# Substitutions in an antibody Fv designed against a Bacillota histidine kinase

The target was a histidine kinase from Bacillota, possibly a single domain of it. Its site was mostly helical, with a short loop, and mixed hydrophobic and polar side chains.

Target sequence: MDVRMKIEQEIERKKKIIEDCKNMMERIPNHLRPSQETALEIYKRELEALEQELVKLENKNFMNK

Starting Fv: VH: QVQLVQSGAEVKKPGASVKVSCKASGYTFTSYYINWMRQAPGQGLEWMGWIDPEDGETTYADKFQGRVTFTLDTSISTAYMELSRLRSDDTAVYYCAREGDNGAGFAYWGQGTLVTVSS VL: DVVMTQSPLSLPVTLGQPASISCRSSQSQLELGLPPLLHWYLQKPGQSPQLLIYLISQRASGVPDRFSGSGSGTDFTLKISRVEAEDVGVYYCMQEGPTAYTFGQGTKLEIK

Predicted complex (target, then binder):
Amino acid sequence: MDVRMKIEQEIERKKKIIEDCKNMMERIPNHLRPSQETALEIYKRELEALEQELVKLENKNFMNK
Amino acid sequence: QVQLVQSGAEVKKPGASVKVSCKASGYTFTSYYINWMRQAPGQGLEWMGWIDPEDGETTYADKFQGRVTFTLDTSISTAYMELSRLRSDDTAVYYCAREGDNGAGFAYWGQGTLVTVSS
Amino acid sequence: DVVMTQSPLSLPVTLGQPASISCRSSQSQLELGLPPLLHWYLQKPGQSPQLLIYLISQRASGVPDRFSGSGSGTDFTLKISRVEAEDVGVYYCMQEGPTAYTFGQGTKLEIK
């Protein structure tokens, strides 16, 4: 599996986890909300970092043309 | 700086009750849950429950339900844990703890209070 | 109820060598509709526990980068890349659950 495909798979995995966390936010016990909100923010930052890595790979390929 | 300072060690007889205090400073007391843990000598950590200082809501671990009570005095930023009908196997160090600023993990712990239950 | 199982329970390590501690949950947090709310604590001899890693992999303030956490589902790992004398103590994992917070049994790390 090449590097681009690995990054794309991880992006899709992160998106699914983020969506599942958002859908559960109103149903979780109140005492867990601070930890879940922090986890959600961390997952969003990791997703942004992966998306930036994918952009860097696409820019490299463009510049090599 | 966040600080949790607990009351001093106690020696009790079986059947008595003990009340441990946890005085908070360095933050808005009503903004964070207070959790209580204990640790018997040579053994691991055990969660006892939490109290929400905003409204006084509590949850107790099943093992302690009916014997433990968490209370507050918000005027002095202090939480209390009272354990009744003490047994010798309640001998432990009791800790209070607060979650980190982002609500993840127990980032701040009291120094611990040794409670010894002996006949 | 969730049970957290640590291994090994005793971990003698030579200074400068890596160490690895496993923590396994009897139930996946994702099956409960929660992200994995798993944390690691170190209790040094004679001290209160201190937060080491929160939310699987995030180092708490002041924790050296030789400590790392990983895992997913029910299997979680704490790693120390090079053990130092100050790392001696008992390591606990803990999972936040909907009805209870559960600690593992502890792993005692010692220098041999």

All structures and outcomes here were computed, not measured in an assay. Numbering is sequential along each chain, not by an antibody scheme. Each trial was compared with the parent, the best design up to that point, and only improvements were carried forward.

## Trial 1: heavy-chain Ala104Ile / light-chain Glu96Asp

Ala104 in CDR-H3 grazed target Ser35 and Thr38, and Glu96 in CDR-L3 hydrogen-bonded to that serine. Predicted binding strength for the variant was lower than for the parent. No reliable pose emerged. Isoleucine may have crowded the helix, though its effect could not be separated from that of the shorter acid.

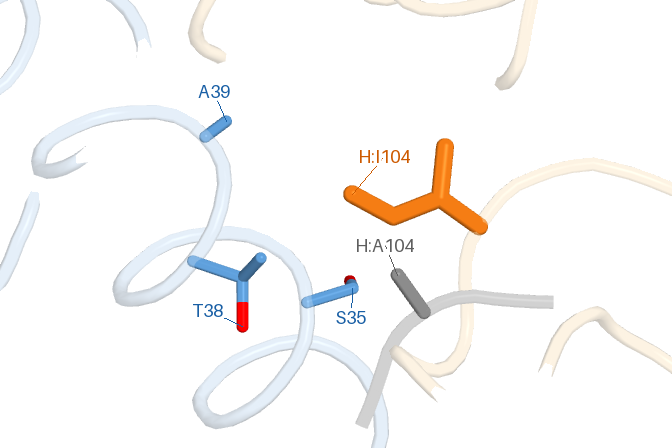
Heavy-chain Ala104Ile, with the old side chain gray, the new one orange, and target Ser35, Thr38 and Ala39 blue. The close-ups each come from a single predicted structure, whose polar contacts are dashed; the text goes by what most predictions agree on, which may be fewer bonds.

## Trial 2: light-chain Pro98Leu

Pro98 in CDR-L3 lightly touched target Pro29, His31 and Leu32. Judged against the parent, Pro98Leu conferred essentially no change in predicted binding. Leucine rested against target Pro29, but this loop contact apparently added little.

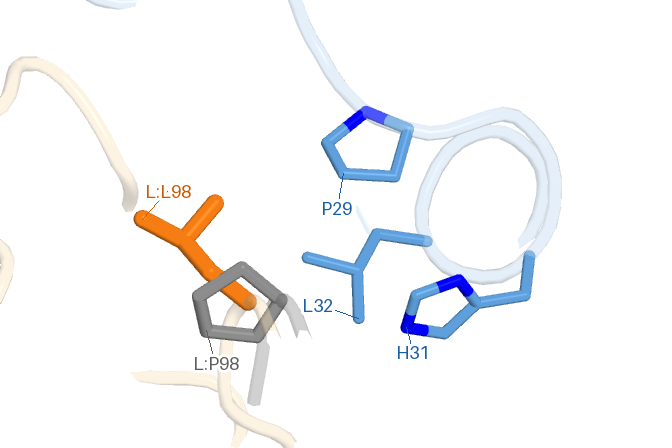
Light-chain Pro98Leu with target Pro29, His31 and Leu32.

## Trial 3: light-chain Leu55Tyr

Leu55 in CDR-L2 sat against target Thr38 and Ala39. Modelled binding under Leu55Tyr was severely impaired. The complex could not be placed with confidence, but a long, rigid ring plausibly did not fit where leucine met the helix.

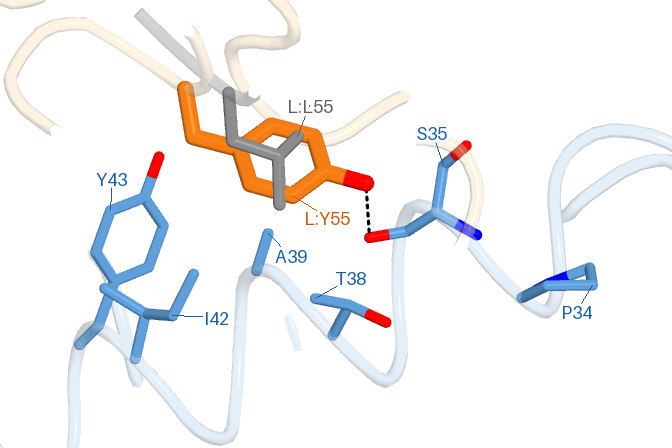
Light-chain Leu55Tyr with nearby target residues, including Thr38, Ala39 and Ile42.

## Trial 4: light-chain Leu32Ile/Gln58Ile

Leu32 in CDR-L1 brushed target Met24, and Gln58 in CDR-L2 lay against target Ile42. With this pair on the binder, predicted binding went down. The new contacts were uncertain. Isoleucine branches close to the backbone and may have fitted poorly at either position, even beside a hydrophobic partner.

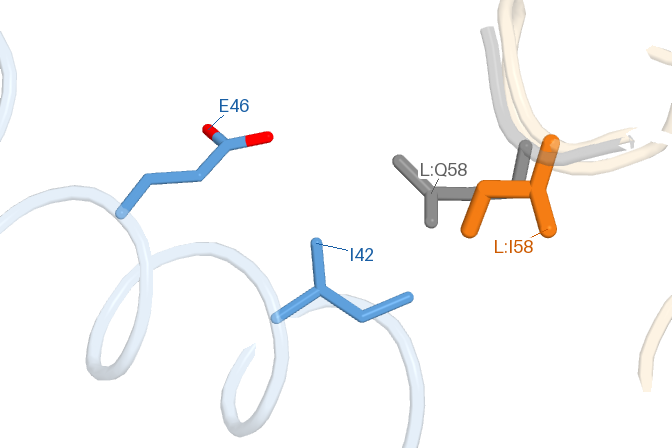
Light-chain Gln58Ile with target Ile42 and Glu46.

## Trial 5: heavy-chain Tyr32Phe

Tyr32 in CDR-H1 had no persistent contact with the target. Computed binding strength for the variant was higher than for the parent, and it became the new parent. Phenylalanine made no lasting contact either, so contacts did not explain the gain. Removing the hydroxyl may have influenced how neighbouring loops sat.

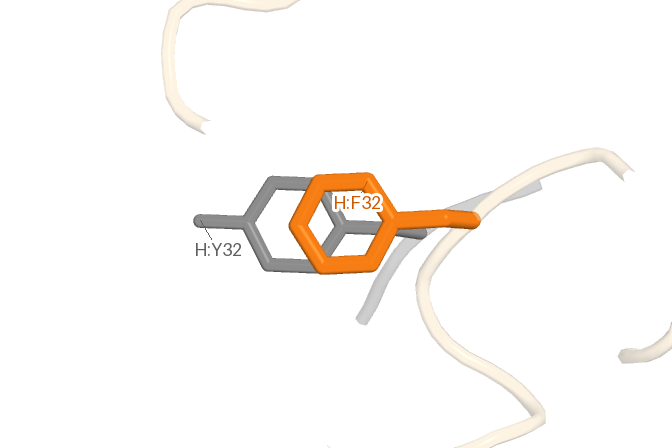
Heavy-chain Tyr32Phe, with no target residue near enough to draw.

## Trial 6: heavy-chain Asn102Thr / light-chain Gly97Ser

Asn102 in CDR-H3 leaned on target Thr38 and shared a backbone hydrogen bond with it, while Gly97 in CDR-L3 had one with target His31. Against the parent, the pair conferred diminished predicted binding. No dependable pose was obtained. Adding a branched residue or replacing a glycine restricts the backbone, which could have disturbed either bond.

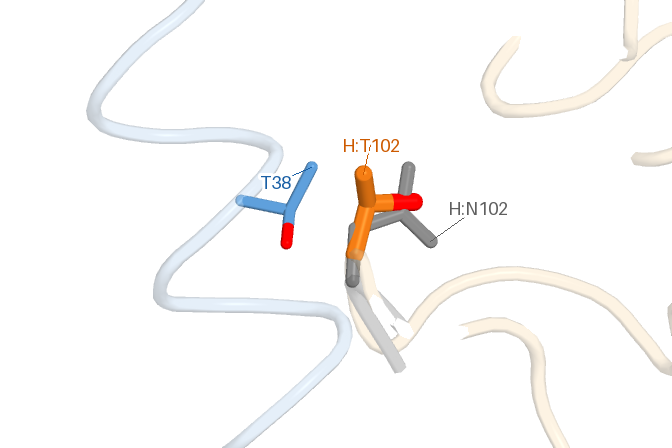
Heavy-chain Asn102Thr with target Thr38.

## Trial 7: heavy-chain Ala104Val / light-chain Pro35Leu

Ala104 in CDR-H3 now rested on target Ser35, and Pro35 in CDR-L1 nestled among target Cys21, Gln36, Ala39 and Tyr43. Predicted binding under these substitutions was preserved, and the parent stayed.

Valine reached target Ser35 and Thr38. Leucine met target Cys21, Ala39, Leu40 and Tyr43, with a backbone hydrogen bond to Gln36, which light-chain Leu34 also now touched. However, light-chain Gly97 lost its bond to target His31, so gains and losses may have cancelled.

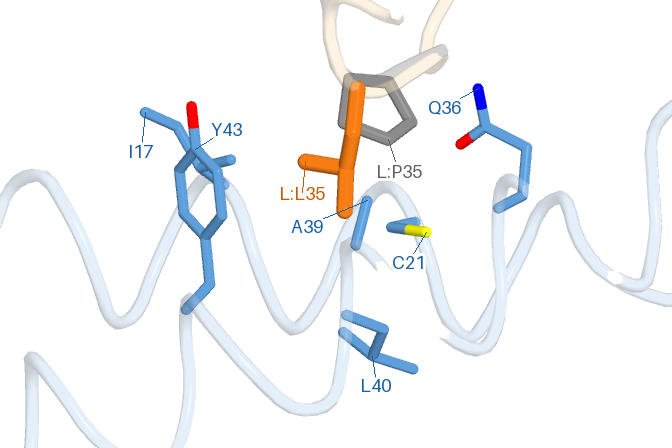
Light-chain Pro35Leu with target Ile17, Cys21, Gln36, Ala39, Leu40 and Tyr43.

## Trial 8: heavy-chain Trp50Asn / light-chain Leu55Ser

Trp50 in CDR-H2 pressed against target His31, and Leu55 in CDR-L2 covered target Thr38, Ala39 and Ile42. With both replaced, predicted binding was far down on the parent. The pose was unresolved, but small polar residues probably gave up packing at two separate parts of the site.

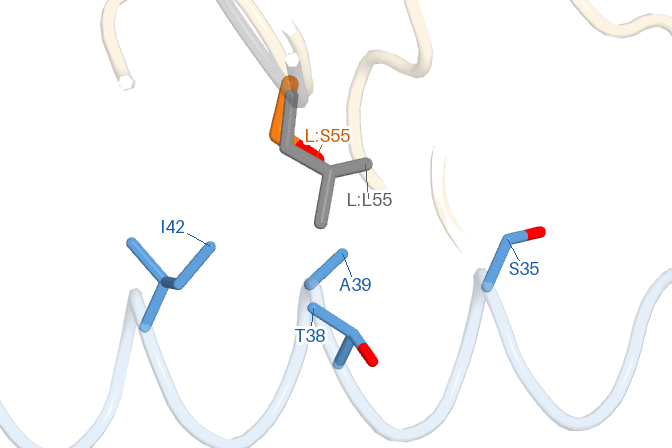
Light-chain Leu55Ser with target Ser35, Thr38, Ala39 and Ile42.

## Trial 9: light-chain Tyr101Trp

Tyr101 in CDR-L3 contacted target His31 and Leu32. Modelled binding strength for the variant was lower than for the parent. No trustworthy arrangement emerged; the larger indole may have been too bulky for the space beside the histidine.

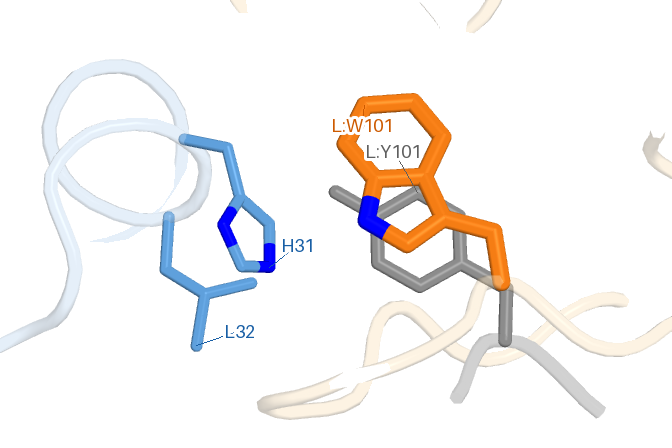
Light-chain Tyr101Trp with target His31 and Leu32.

## Trial 10: heavy-chain Ala104Leu / light-chain Gly33Leu

Ala104 in CDR-H3 lay on target Ser35, while Gly33 in CDR-L1 skimmed target Asp20, Met24 and Gln36. Judged against the parent, the two leucines greatly diminished predicted binding. Their contacts could not be assigned. Crowding at heavy-chain 104 would fit the earlier isoleucine and valine results, although no trial had isolated that position.

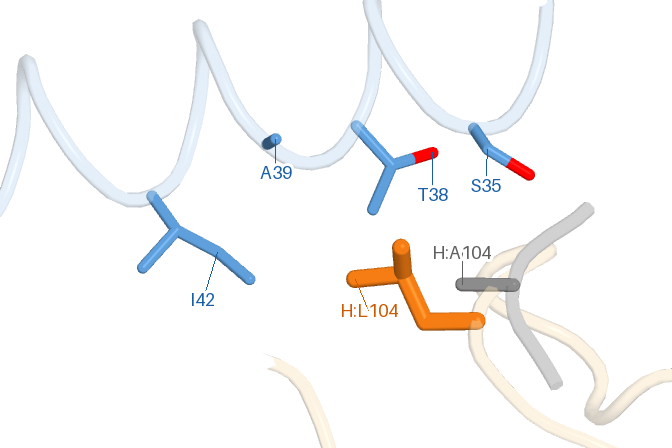
Heavy-chain Ala104Leu with target Ser35, Thr38, Ala39 and Ile42.

## Trial 11: heavy-chain Trp50Ser / light-chain Leu37Met

Trp50 in CDR-H2 flanked target His31, and Leu37 in CDR-L1 contacted target Leu32 and Ser35. Computed binding under this pair was impaired. The geometry remained uncertain. Serine could hardly replace the broad ring beside the histidine, though the more flexible methionine may also have contributed.

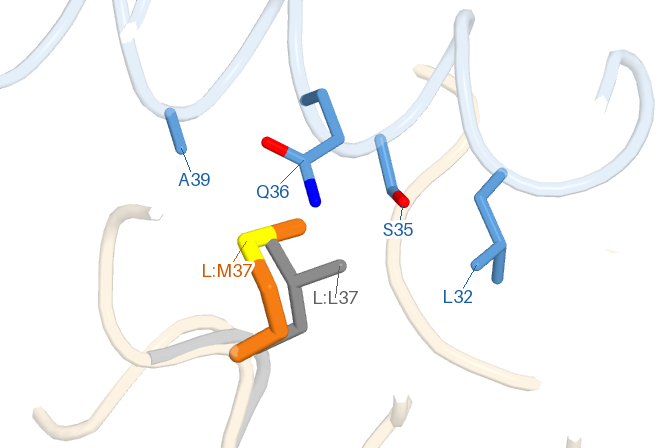
Light-chain Leu37Met with target Leu32, Ser35, Gln36 and Ala39.

## Trial 12: light-chain Glu31Ser/Glu96Pro

Glu31 in CDR-L1 had no stable target contact, whereas Glu96 in CDR-L3 hydrogen-bonded to target Ser35. With these substitutions on the binder, predicted binding went up, and both were carried forward.

The new serine still had no regular partner, and proline only grazed target Leu32. Target Ser35 lost both the glutamate's bond and its packing with heavy-chain Ala104, so contacts did not account for the gain. Proline may have stiffened the loop, or removing charge may have lowered the cost of shedding water.

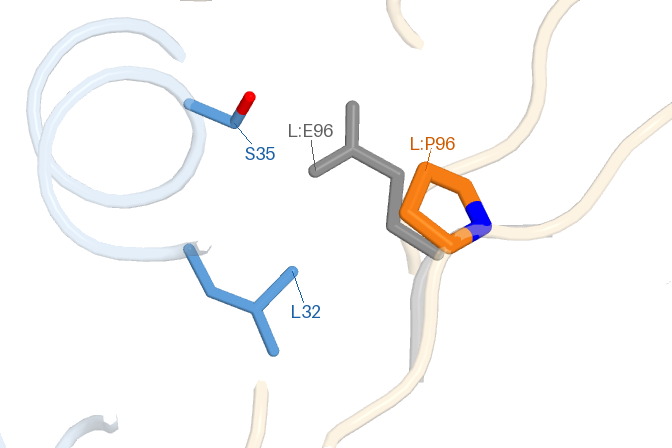
Light-chain Glu96Pro with target Leu32 and Ser35.

## Trial 13: light-chain Leu37Ser/Gly97Ser

Leu37 in CDR-L1 sat against target Ser35 and Gln36, and Gly97 in CDR-L3 held its backbone hydrogen bond to target His31. Predicted binding strength was far lower than for the parent.

Light-chain Ser37 lost steady contact, and Ser97 merely brushed target His31 and Leu32. Light-chain Leu34 and Pro96 gained packing against target Leu32, but heavy-chain Gly103 lost its bond to target Ser35, and light-chain Pro35 and Leu55 parted from target Cys21 and Ile42, respectively. Such scattered losses suggested that the whole interface had shifted.

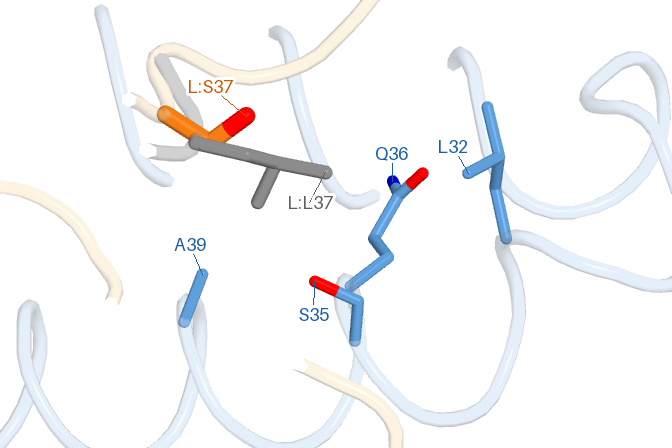
Light-chain Leu37Ser with target Leu32, Ser35, Gln36 and Ala39.

## Trial 14: light-chain Leu37Asn/Leu55Tyr

These leucines lined one helix, Leu37 at target Ser35 and Gln36, and Leu55 at target Thr38, Ala39 and Ile42. Relative to the parent, the pair conferred much weaker predicted binding. No convincing pose resulted. Leu55Tyr had been damaging alone and might have sufficed here, leaving the asparagine's share unknown.

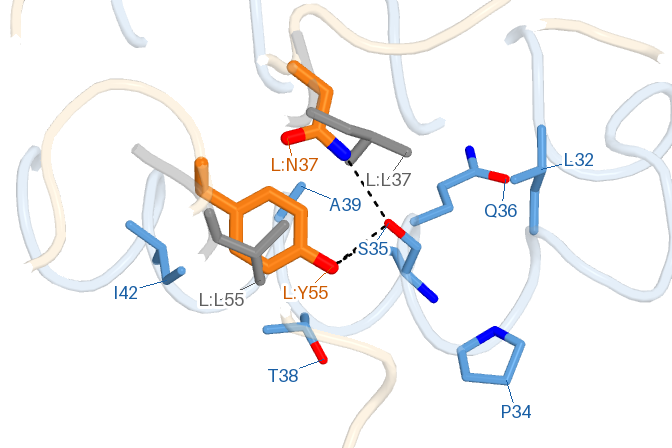
Light-chain Leu37Asn/Leu55Tyr with target residues including Ser35, Gln36, Thr38, Ala39 and Ile42.

## Trial 15: heavy-chain Gly103Arg / light-chain Leu55Phe

Gly103 in CDR-H3 made a backbone hydrogen bond to target Ser35, and Leu55 in CDR-L2 touched target Thr38, Ala39 and Ile42. Modelled binding under the pair was strongly impaired. The binder could not be positioned reliably. Arginine may have blocked the backbone's close approach, and phenylalanine may have fitted as poorly as tyrosine.

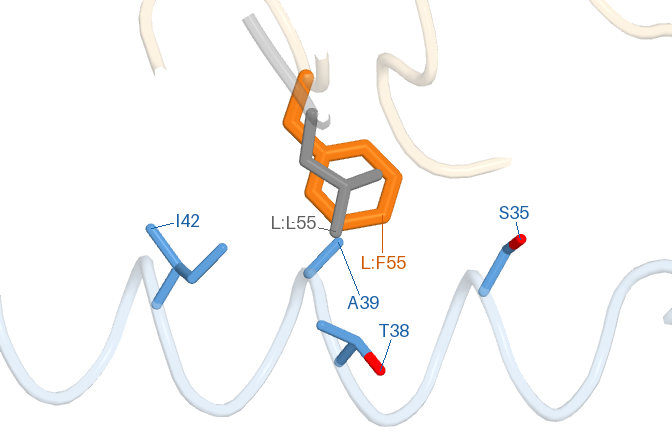
Light-chain Leu55Phe with target Ser35, Thr38, Ala39 and Ile42.

## Trial 16: light-chain Gln29Glu/Gly33Leu

In CDR-L1, Gln29 had no consistent target contact and Gly33 just reached target Met24. With both substitutions in place, predicted binding was up, and the variant became the parent.

Glu29 likewise lacked a steady partner, Leu33 lightly touched target Ile17, Asp20 and Cys21, and light-chain Leu37 regained target Leu32. The loop may have settled better on this largely hydrophobic patch, though neither substitution could be credited alone. The result also pointed toward heavy-chain Ala104Leu as the problem in trial 10, albeit in a different parent.

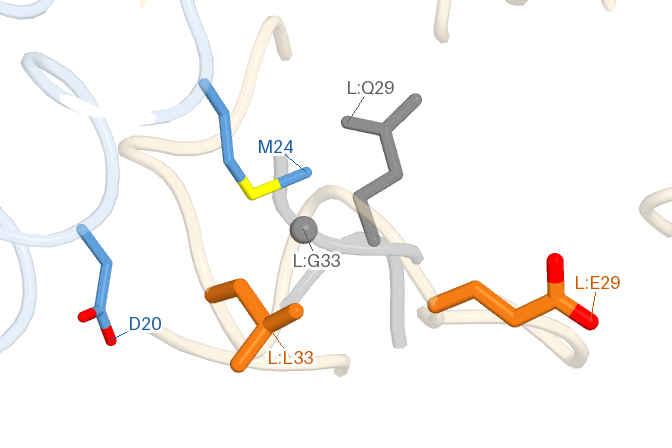
Light-chain Gln29Glu/Gly33Leu with target Asp20 and Met24.

## Trial 17: light-chain Leu34Tyr/Pro35Leu

In CDR-L1, Leu34 contacted target Cys21, Met24 and Gln36. Pro35 met target Ile17, Cys21, Ala39 and Tyr43, with a backbone hydrogen bond to Gln36. Computed binding strength was lower than for the parent.

Tyrosine only grazed target Gln36, the new leucine exchanged target Ile17 for Leu40, and light-chain Leu37 lost target Leu32. Because Pro35Leu had been tolerated in trial 7, lost packing at light-chain 34 seemed the likelier cause.

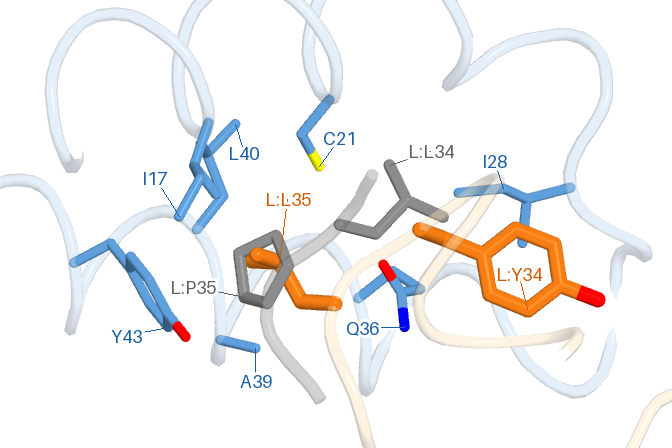
Light-chain Leu34Tyr/Pro35Leu with target residues including Ile17, Cys21, Gln36, Leu40 and Tyr43.

## Trial 18: heavy-chain Asn102Gln / light-chain Leu32Met

Asn102 in CDR-H3 had a backbone hydrogen bond to target Thr38, and Leu32 in CDR-L1 brushed target Ile17. Judged against the parent, the pair conferred no appreciable change in predicted binding and was not kept. Glutamine retained the bond, while methionine made no lasting contact, suggesting that the light touch on target Ile17 mattered little.

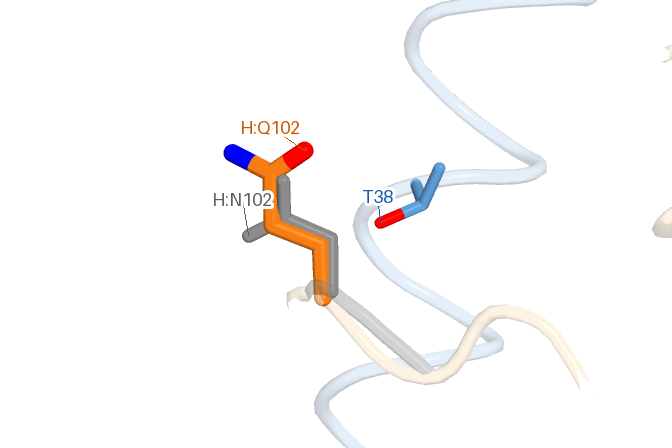
Heavy-chain Asn102Gln with target Thr38.

## The final design

The best design came from trial 16 and carried heavy-chain Tyr32Phe with light-chain Gln29Glu/Glu31Ser/Gly33Leu/Glu96Pro. Its predicted binding was far better than that of the starting Fv, and its interface was modelled with confidence.

Final Fv: VH: QVQLVQSGAEVKKPGASVKVSCKASGYTFTSFYINWMRQAPGQGLEWMGWIDPEDGETTYADKFQGRVTFTLDTSISTAYMELSRLRSDDTAVYYCAREGDNGAGFAYWGQGTLVTVSS VL: DVVMTQSPLSLPVTLGQPASISCRSSQSELSLLLPPLLHWYLQKPGQSPQLLIYLISQRASGVPDRFSGSGSGTDFTLKISRVEAEDVGVYYCMQPGPTAYTFGQGTKLEIK

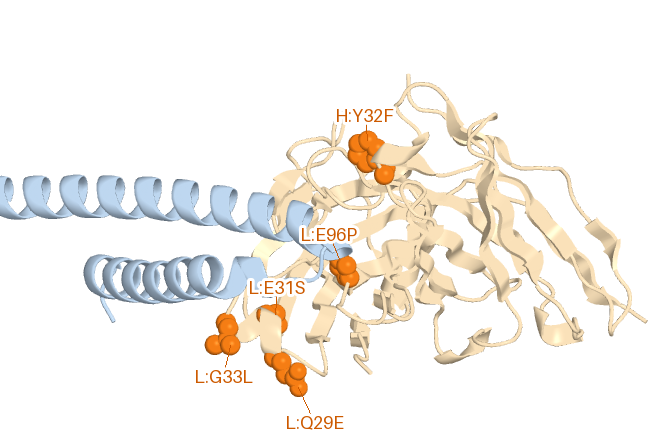
The final complex, with the target pale blue, the binder pale orange, and side chains that differ from the start as orange spheres.

## What this target wants from a binder

The predictions favored aliphatic light-chain residues against the helices: Leu34 at target Cys21, Met24 and Gln36; Pro35 at target Ile17, Cys21, Ala39 and Tyr43; Leu37 at target Leu32, Ser35 and Gln36; and Leu55 at target Thr38, Ala39 and Ile42. Light-chain Pro36, Gln58 and Pro98 added packing against target Tyr43, Ile42 and Leu32, respectively.

Around target His31 they favored aromatic rings, supplied by heavy-chain Tyr33 and Trp50 and light-chain Tyr101. Backbone hydrogen bonds tied heavy-chain Asn102 and Gly103 to target Thr38 and Ser35, and light-chain Pro35 and Gly97 to target Gln36 and His31. Glutamine appeared acceptable at heavy-chain 102, as did valine at 104.

The clearest things to avoid were tyrosine at light-chain 55 and tryptophan at light-chain 101, each tested alone. Paired trials argued less directly against other replacements of light-chain Leu55, small polar residues at heavy-chain 50 or light-chain 37, tyrosine at light-chain 34, leucine or isoleucine at heavy-chain 104, and replacing either hydrogen-bonding glycine. The substitutions that accompanied predicted gains ended up touching the target lightly or not at all, so the predictions favored keeping the main packing residues and tuning the loop positions around them.